The target is a bacterial DUF4325 domain-containing protein.

Target sequence: MRIELKKFGNNLSSRPAGKEAYLSARAYILPKDKNEKVEIDFTGVDVLTPSWADEFLTPIKKEFGDNLVLLPSNNVTIKSTLEFLEEIK

Starting nanobody (VHH), numbered sequentially along the chain: EVQLVESGGGLVQAGGSLRLFCAASGFTSPINTMAWLRQAPGKRREWVAMITSDGLAVYADSVKDRFTISRDNAKNTVSLQMNSLKPEDTAIYFCAASAPDPSRGGRLRWHWGQGTQVTVSS

A model of the two together, with the target as the first chain:
């Protein structure tokens, strides 16, 4: 399963929007089998903040563990946000 | 030795303003992103704002339009202008900076300061 985050917008910055995106993904996109791989595609996303990412990625990581795969990105806010979330856990 | 030193914290009345400063030293690689975090009593540490080396600034929802982050790349400093302060903004504010770490194949590593107290009374 590959999730294109750009389908939620180009500027992924607010905590409420991240929560809404997660609830939508849980209802309609995420596999019920927690052993299935979930790949996150950041292509087309201009901004990702820790607030949005914490509401969307954190619960998916909790549910899927090592089956959550974050595809690489050269976008500075995305790289900074992902490393930041690892540091504050 | 990498160091981040915050200053500018203090006591202020609700509706008031403060400006925080942070000086970074000891980095051997160019600083990629600088940030401010805060930790209120009894709460988890949360990010407040970050600014990239090319000047892209992003903010937490709770501070957007009230706080402004800025940086001086030549001096490796970052500041946070905090306007329209609320009691909910009371916290220890931490400066942070990320830079490539040669020992990790150039992956980003975050470094943190000790924090400065901001107290907003009603």
């Amino acid at each position: 399963m590959r999730i294109e985050l750009k389908k939620f917008g180009n500027n992924l910055s607010s905590r409420p929007a991240g929560k809404e995106a997660y609830l939508s993904a849980r209802a309609y996109i995420l596999p019920k089998d927690k052993n299935e791989k979930v790949e996150i595609d950041f292509t087309g996303v201009d901004v990702l903040t820790p607030s949005w990412a914490d509401e969307f990625l954190t619960p998916i990581k909790k549910e899927f563990g090592d089956n959550l795969v974050l595809l690489p990105s050269n976008n500075v806010t995305i790289k900074s946000t992902l490393e930041f979330l690892e540091e504050i856990k | 030795e990498v160091q981040l030193v915050e200053s500018g914290g203090g006591l202020v009345q609700a509706g008031g303003s403060l400006r925080l400063f942070c000086a970074a030293s000891g980095f051997t690689s160019p600083i990629n992103t600088m940030a401010w975090l805060r930790q209120a009593p009894g709460k988890r540490r949360e990010w407040v704002a970050m600014i990239t080396s090319d000047g892209l600034a992003v903010y937490a929802d709770s501070v957007k339009d009230r706080f402004t982050i800025s940086r001086d790349n030549a001096k490796n400093t970052v500041s946070l202008q905090m306007n329209s302060l609320k009691p909910e903004d009371t916290a220890i504010y931490f400066c942070a900076a990320s830079a490539p770490d040669p020992s990790r194949g150039g992956r980003l590593r975050w470094h943190w300061g000790q924090g400065t107290q901001v107290t907003v009374s009603s």

All structures and outcomes described here are computed predictions, and none has been checked by experiment.

## Design 1: Ser53Ala and Trp110Ser

Ser53Ala in CDR2 and Trp110Ser in CDR3 leave predicted affinity about the same, so the starting nanobody remains the template. Position 53 has no stable target contact in either form. Trp110 lies against target Ser80, Glu83, Phe84 and Glu87, whereas serine gives up Ser80 and hydrogen bonds to Glu83. Target Phe84 also trades nanobody Leu37, Trp47 and Trp112 for Thr33, Ala35 and Ser98, which may help offset the lost ring.

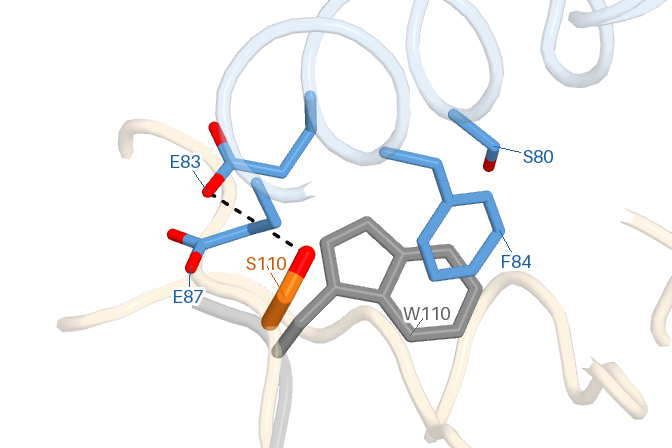
Trp110Ser with target Ser80, Glu83, Phe84 and Glu87, showing the old side chain in gray, the new one in orange and target residues in blue. Throughout, dashed lines are the polar contacts of just the one model drawn; the description keeps to bonds found in a majority of the models.

## Design 2: Met50Leu and Ser98Thr

With Met50Leu in CDR2 and Ser98Thr in CDR3, predicted affinity decreases, and neither is kept. In the template, Met50 rests against target Pro50 and Ser98 only grazes target Ser80. The mutant cannot be placed reliably on the target, so its contacts offer no explanation.

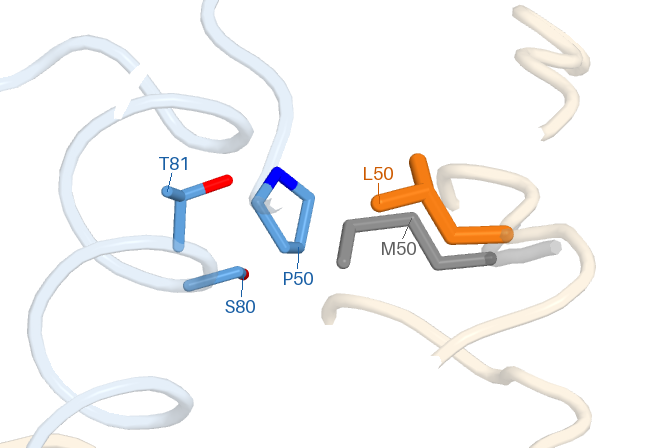
Met50Leu with target Pro50, Ser80 and Thr81.

## Design 3: Thr33Val and Ser98Phe

Thr33Val in CDR1 and Ser98Phe in CDR3 are strongly favored by the calculation, and this design becomes the template. Thr33 hydrogen bonds to target Ser80, while the similarly shaped but nonpolar valine meets target Val76. Phe98 spreads over Lys79, Ser80 and Glu83 on a target helix that serine hardly reaches. Nanobody Trp112 gains a hydrogen bond to target Glu87, and nanobody Thr52 leaves Val76. Burying more of the helix probably outweighs the lost bond to Ser80, though this design cannot divide the credit between the mutations.

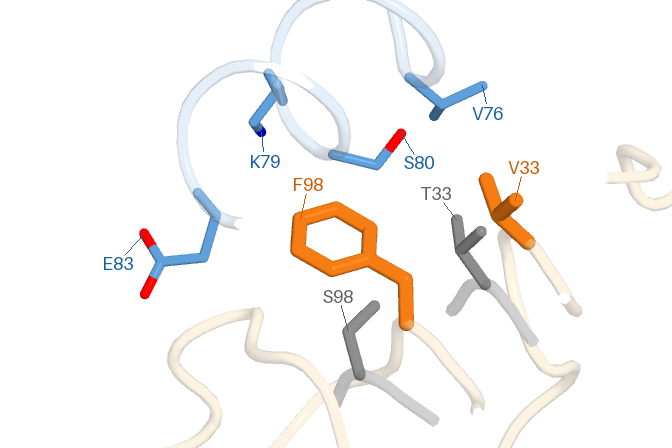
Ser98Phe and Thr33Val with target Val76, Lys79, Ser80 and Glu83.

## Design 4: Asn32Phe and Met50Phe

Asn32Phe in CDR1 and Met50Phe in CDR2 make little difference to predicted affinity, and the template stays. Phe32 makes fuller contact with target Val76 than asparagine does. Phe50 touches target Thr49 and Thr77 in place of Pro50, so the added aromatic bulk seems partly to exchange one contact for another.

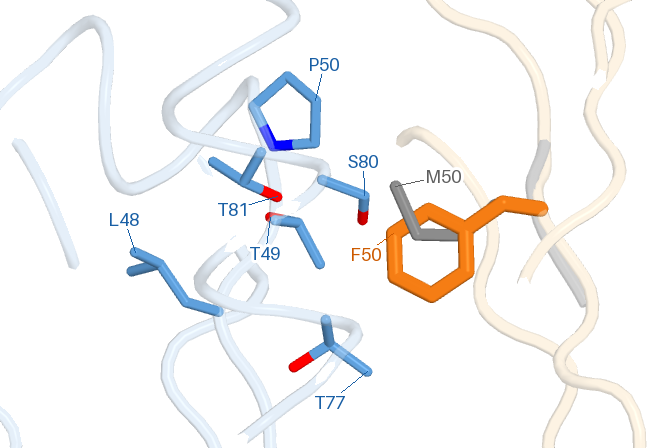
Met50Phe with target Thr49, Pro50, Thr77 and their neighbors.

## Design 5: Val33Trp

Val33Trp in CDR1 sharply decreases predicted affinity and is dropped. Valine fits against target Val76, but the tryptophan variant has no dependable modelled binding arrangement. A plausible reading is that the indole is too large for the space beside the helix.

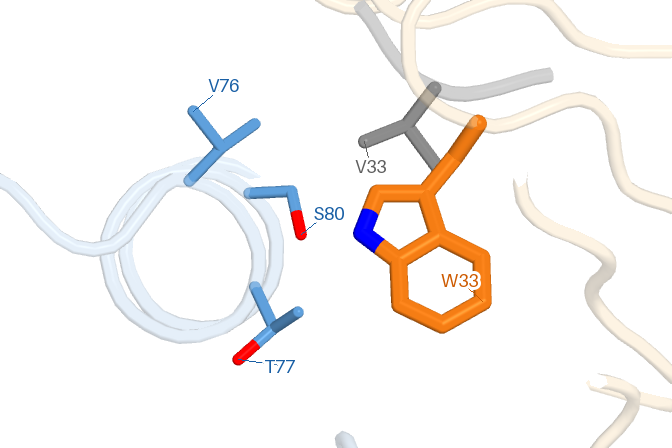
Val33Trp with target Val76, Thr77 and Ser80.

## Design 6: Leu56Asn and Phe98His

Leu56Asn in CDR2 with Phe98His in CDR3 is strongly disfavored by the calculation, and the template is retained. Leu56 brushes target Val47 and Thr77, while asparagine makes no lasting contact. His98 stays against target Ser80 and Glu83 and hydrogen bonds to Ser80, but loses Lys79. Nanobody Val33 also leaves target Val76. Both mutations make a nonpolar side chain polar, and either could be responsible.

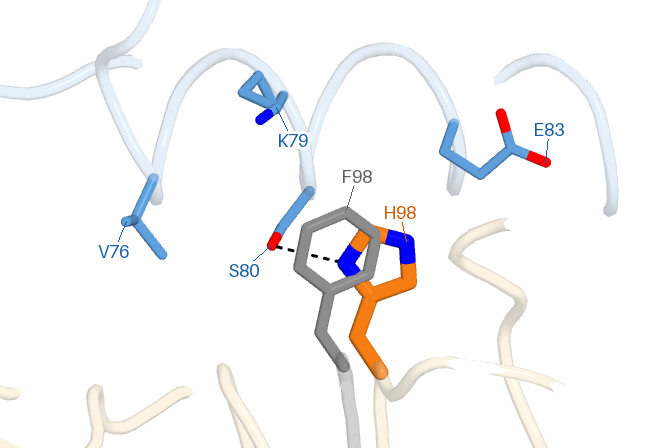
Phe98His with target Val76, Lys79, Ser80 and Glu83.

## Design 7: Val33Thr

When Val33Thr restores the original CDR1 residue, predicted affinity decreases, so valine stays. Threonine only skims target Val76 and Ser80, where valine sits firmly against Val76. The side chains are close in size, which suggests that this nonpolar patch prefers a methyl to a hydroxyl and that Val33 supplies part of the gain in design 3.

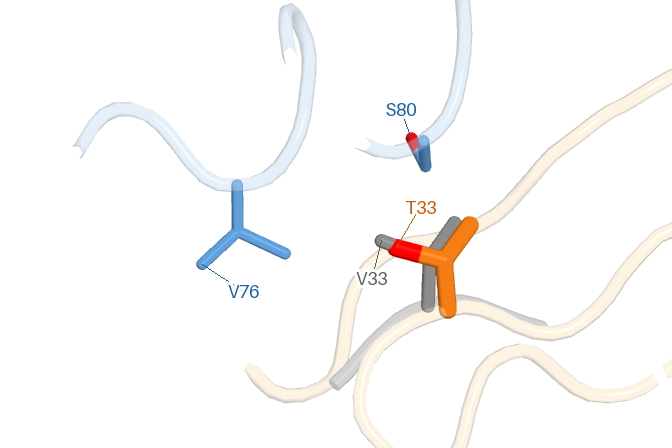
Val33Thr with target Val76 and Ser80.

## Design 8: Leu56Asn and Phe98Tyr

Combining Leu56Asn in CDR2 with Phe98Tyr in CDR3 greatly decreases predicted affinity, and both are discarded. Tyrosine covers target Lys79, Ser80 and Glu83 just as phenylalanine does, while Asn56 again loses the light touch on target Val47 and Thr77. Suspicion falls on Leu56Asn, shared with design 6, although the tyrosine hydroxyl could carry its own cost.

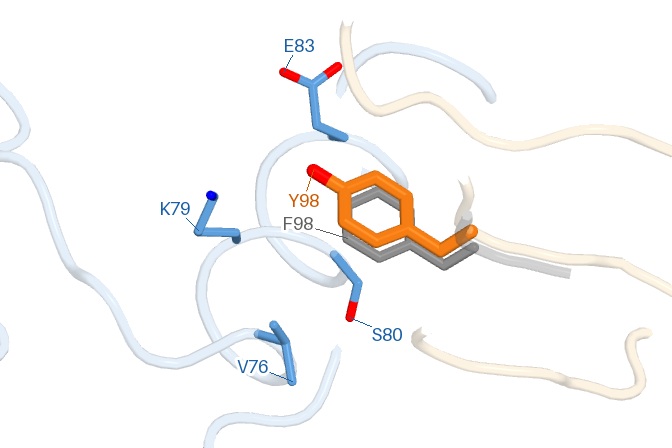
Phe98Tyr with target Val76, Lys79, Ser80 and Glu83.

## Design 9: Val33Pro and Phe98Tyr

Val33Pro in CDR1 and Phe98Tyr in CDR3 are roughly neutral in the calculation, leaving the template unchanged. Proline, also compact and nonpolar, contacts target Ser80 instead of Val76, and nanobody Asn32 takes up Val76. Tyr98 preserves the ring's contacts with target Lys79, Ser80 and Glu83. Unless proline masks a penalty, tyrosine is tolerated, which points further toward Leu56Asn in design 8.

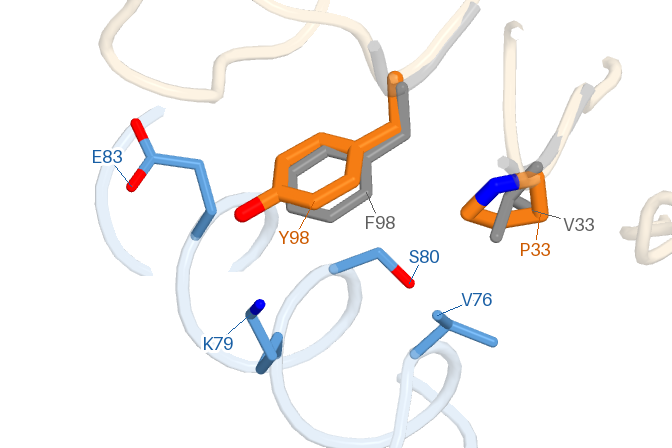
Phe98Tyr and Val33Pro with target Val76, Lys79, Ser80 and Glu83.

## Design 10: Val58Leu

Val58Leu in CDR2 increases predicted affinity and enters the template. Valine reaches only target Thr49, while the longer leucine also meets Val47 in the same loop. Nanobody Phe98 additionally picks up target Val76. The extra carbon probably helps by shielding more of the loop's nonpolar surface from water.

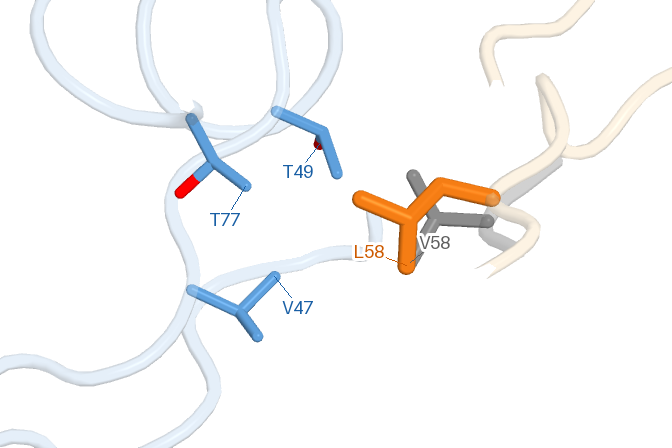
Val58Leu with target Val47, Thr49 and Thr77.

## Design 11: Ser53Ala

With Ser53Ala alone in CDR2, predicted affinity holds about level, and serine is kept. Neither residue engages the target consistently, so the hydroxyl appears dispensable. Nanobody Asp61 gains a packing contact with target Arg15, to no evident benefit.

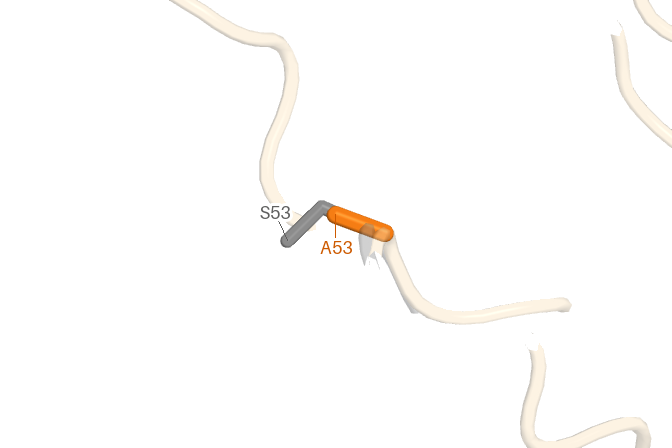
Ser53Ala, with no target residue near enough to be drawn.

## Design 12: Leu56Tyr and Arg107Asn

The pairing of Leu56Tyr in CDR2 and Arg107Asn in CDR3 is heavily disfavored by the calculation and is not carried forward. Tyrosine sits against target Val47, where leucine lightly touches Val47 and Thr77. Position 107 has no persistent contact before or after. These contacts do not explain the loss, which could come from the bulk at 56 or from removing a positive charge at 107.

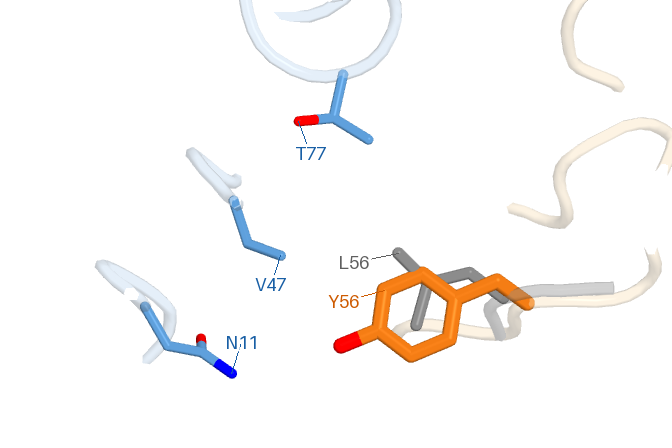
Leu56Tyr with target Asn11, Val47 and Thr77.

## Design 13: Gly105Pro and Trp110Met

With Gly105Pro and Trp110Met, both in CDR3, predicted affinity increases, and the pair joins the template. Methionine keeps tryptophan's contacts with target Phe84 and Glu87 but gives up Glu83 and Ser80, including a hydrogen bond to the Ser80 backbone. Nanobody Asn32 and Thr52 now meet target Val76, and nanobody Val33 reaches Ser80. Meanwhile, nanobody Phe98 loses target Val76 and Lys79, and nanobody Trp112 loses Phe84.

Position 105 has no regular contact in either form. Proline may stiffen the loop, and the slimmer methionine may let neighboring residues settle, but their effects cannot be separated here.

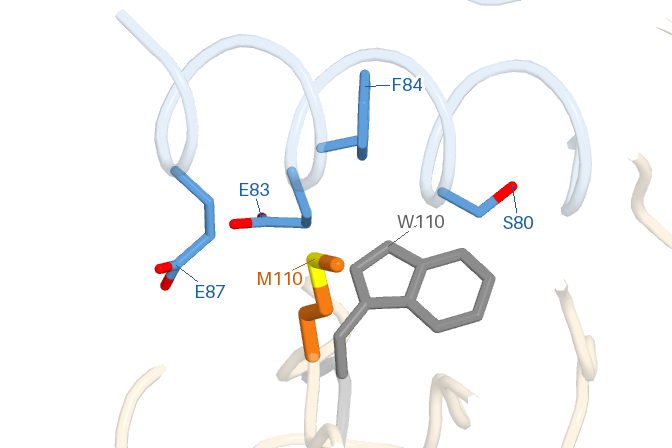
Trp110Met with target Ser80, Glu83, Phe84 and Glu87.

## Design 14: Asn32Ile

Asn32Ile in CDR1 leaves predicted affinity essentially unchanged and is not adopted. Both side chains lean on target Val76. Isoleucine is the closer chemical match for valine, but it finds no additional partner.

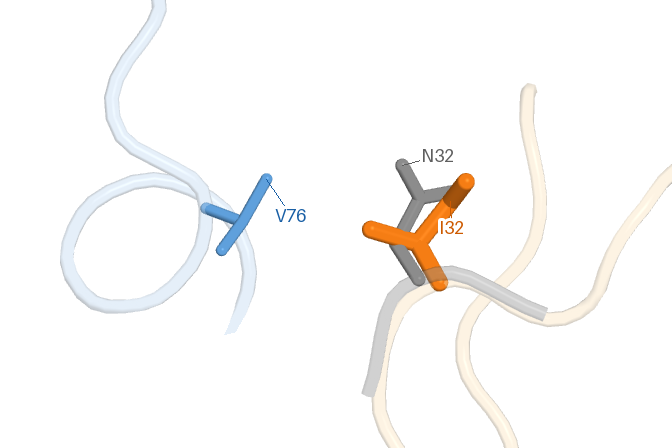
Asn32Ile with target Val76.

## Design 15: Asn32Thr

Asn32Thr in CDR1 is neither favored nor disfavored by the calculation, so the template keeps asparagine. Threonine maintains the contact with target Val76. Taken with isoleucine, this suggests that polarity matters little at position 32, unlike at neighboring position 33.

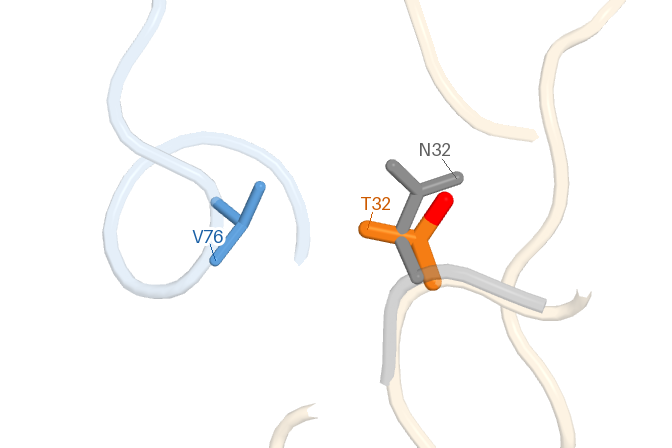
Asn32Thr with target Val76.

## Design 16: Leu58Gly and Arg107Asn

Leu58Gly in CDR2 and Arg107Asn in CDR3 decrease predicted affinity, and the template stands. Glycine forfeits leucine's contacts with target Val47, Thr49 and Thr77. Asparagine removes the salt bridge that Arg107 makes with target Glu83 in this template. Nanobody Met50 shifts from target Pro50 to Thr49 and nanobody Leu56 closes on Val47, apparently without making up the difference. Either mutation, or both, could account for the decrease.

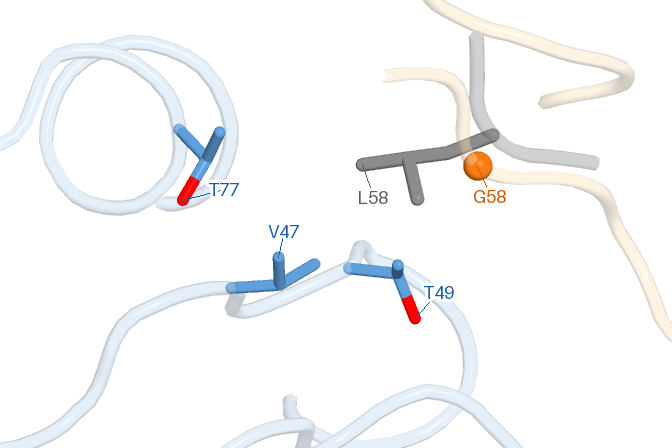
Leu58Gly with target Val47, Thr49 and Thr77.

## Design 17: Gly106Leu

After Gly106Leu in CDR3, predicted affinity is much the same, and glycine remains. Position 106 hydrogen bonds to target Lys79 through its backbone in both versions. The added side chain gains no contact, which probably explains why it matters so little.

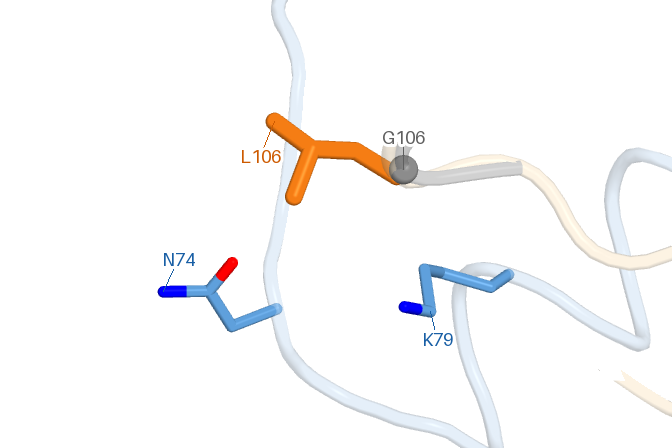
Gly106Leu with target Asn74 and Lys79.

## Design 18: Phe98His

Phe98His alone in CDR3 has no clear effect on predicted affinity, and phenylalanine is retained. Phe98 covers target Ser80, Glu83 and Phe84, whereas histidine lies against Lys79 and hydrogen bonds to Ser80. Nanobody Ala35 and Arg44 gain target Phe84 and Lys89 respectively, and nanobody Arg45 forms a salt bridge with target Glu87. Nanobody Trp47, Met50 and Thr52 lose target Ser51, Pro50 and Val76 respectively.

These exchanges seem to balance. That implicates Leu56Asn in design 6 too, although the template has since changed.

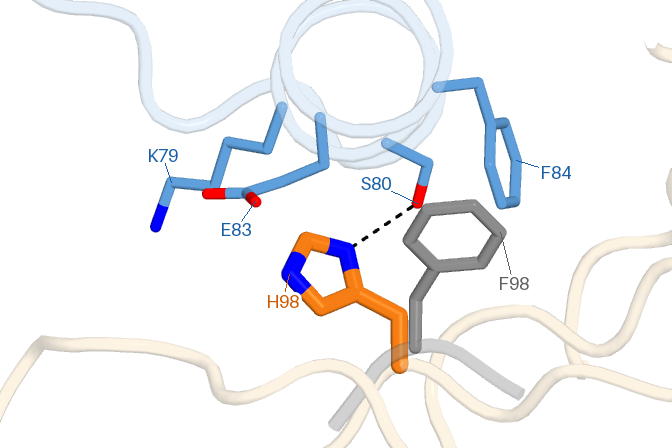
Phe98His with target Lys79, Ser80, Glu83 and Phe84.

## Final design

Design 13 is the best overall, with predicted affinity far above that of the starting nanobody and a confidently modelled interface. It carries Thr33Val, Val58Leu, Ser98Phe, Gly105Pro and Trp110Met.

Final sequence: EVQLVESGGGLVQAGGSLRLFCAASGFTSPINVMAWLRQAPGKRREWVAMITSDGLALYADSVKDRFTISRDNAKNTVSLQMNSLKPEDTAIYFCAAFAPDPSRPGRLRMHWGQGTQVTVSS

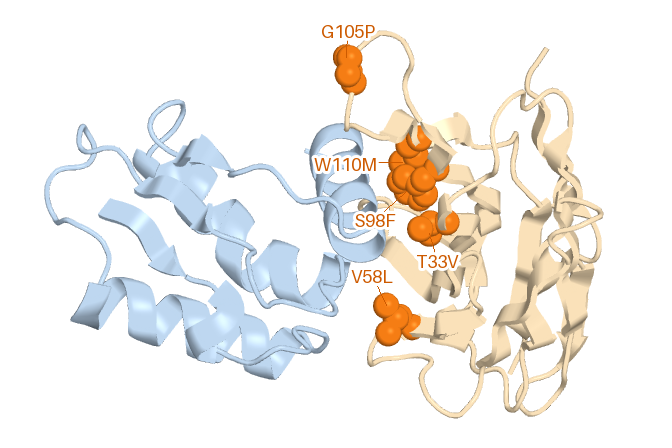
The whole final complex, with the target in pale blue, the nanobody in pale orange and side chains that differ from the start as orange spheres.

## What the target wants from a binder

The predictions favor well-fitted nonpolar coverage of the target helix from Val76 to Glu87. Nanobody position 33 does best with a compact nonpolar residue such as valine. Position 98 suits an aromatic ring over target Ser80: phenylalanine is carried forward, while histidine, and tyrosine alongside Pro33, are comparable. Position 110 does not appear to need tryptophan, and methionine against target Phe84 and Glu87 is favored together with Pro105. At position 58, the calculation prefers leucine, long enough to span target Val47 and Thr49.

In the final model, framework Leu37 and Trp47 flank target Phe84, and nanobody Trp47 and Met50 cover target Pro50. Nanobody Arg104 and Arg107 pair with target Glu83, nanobody Arg44 pairs with target Asp54, and nanobody Asp61 hydrogen bonds to the backbone of target Arg15. These contacts look worth preserving, though none is tested in isolation. Nanobody positions 32, 53 and 106 accept the mutations tried without predicted gain.

The predictions argue against tryptophan or threonine at position 33. They also suggest avoiding asparagine or tyrosine at 56, glycine at 58, asparagine at 107, and Leu50 with Thr98, although that evidence comes only from paired mutations.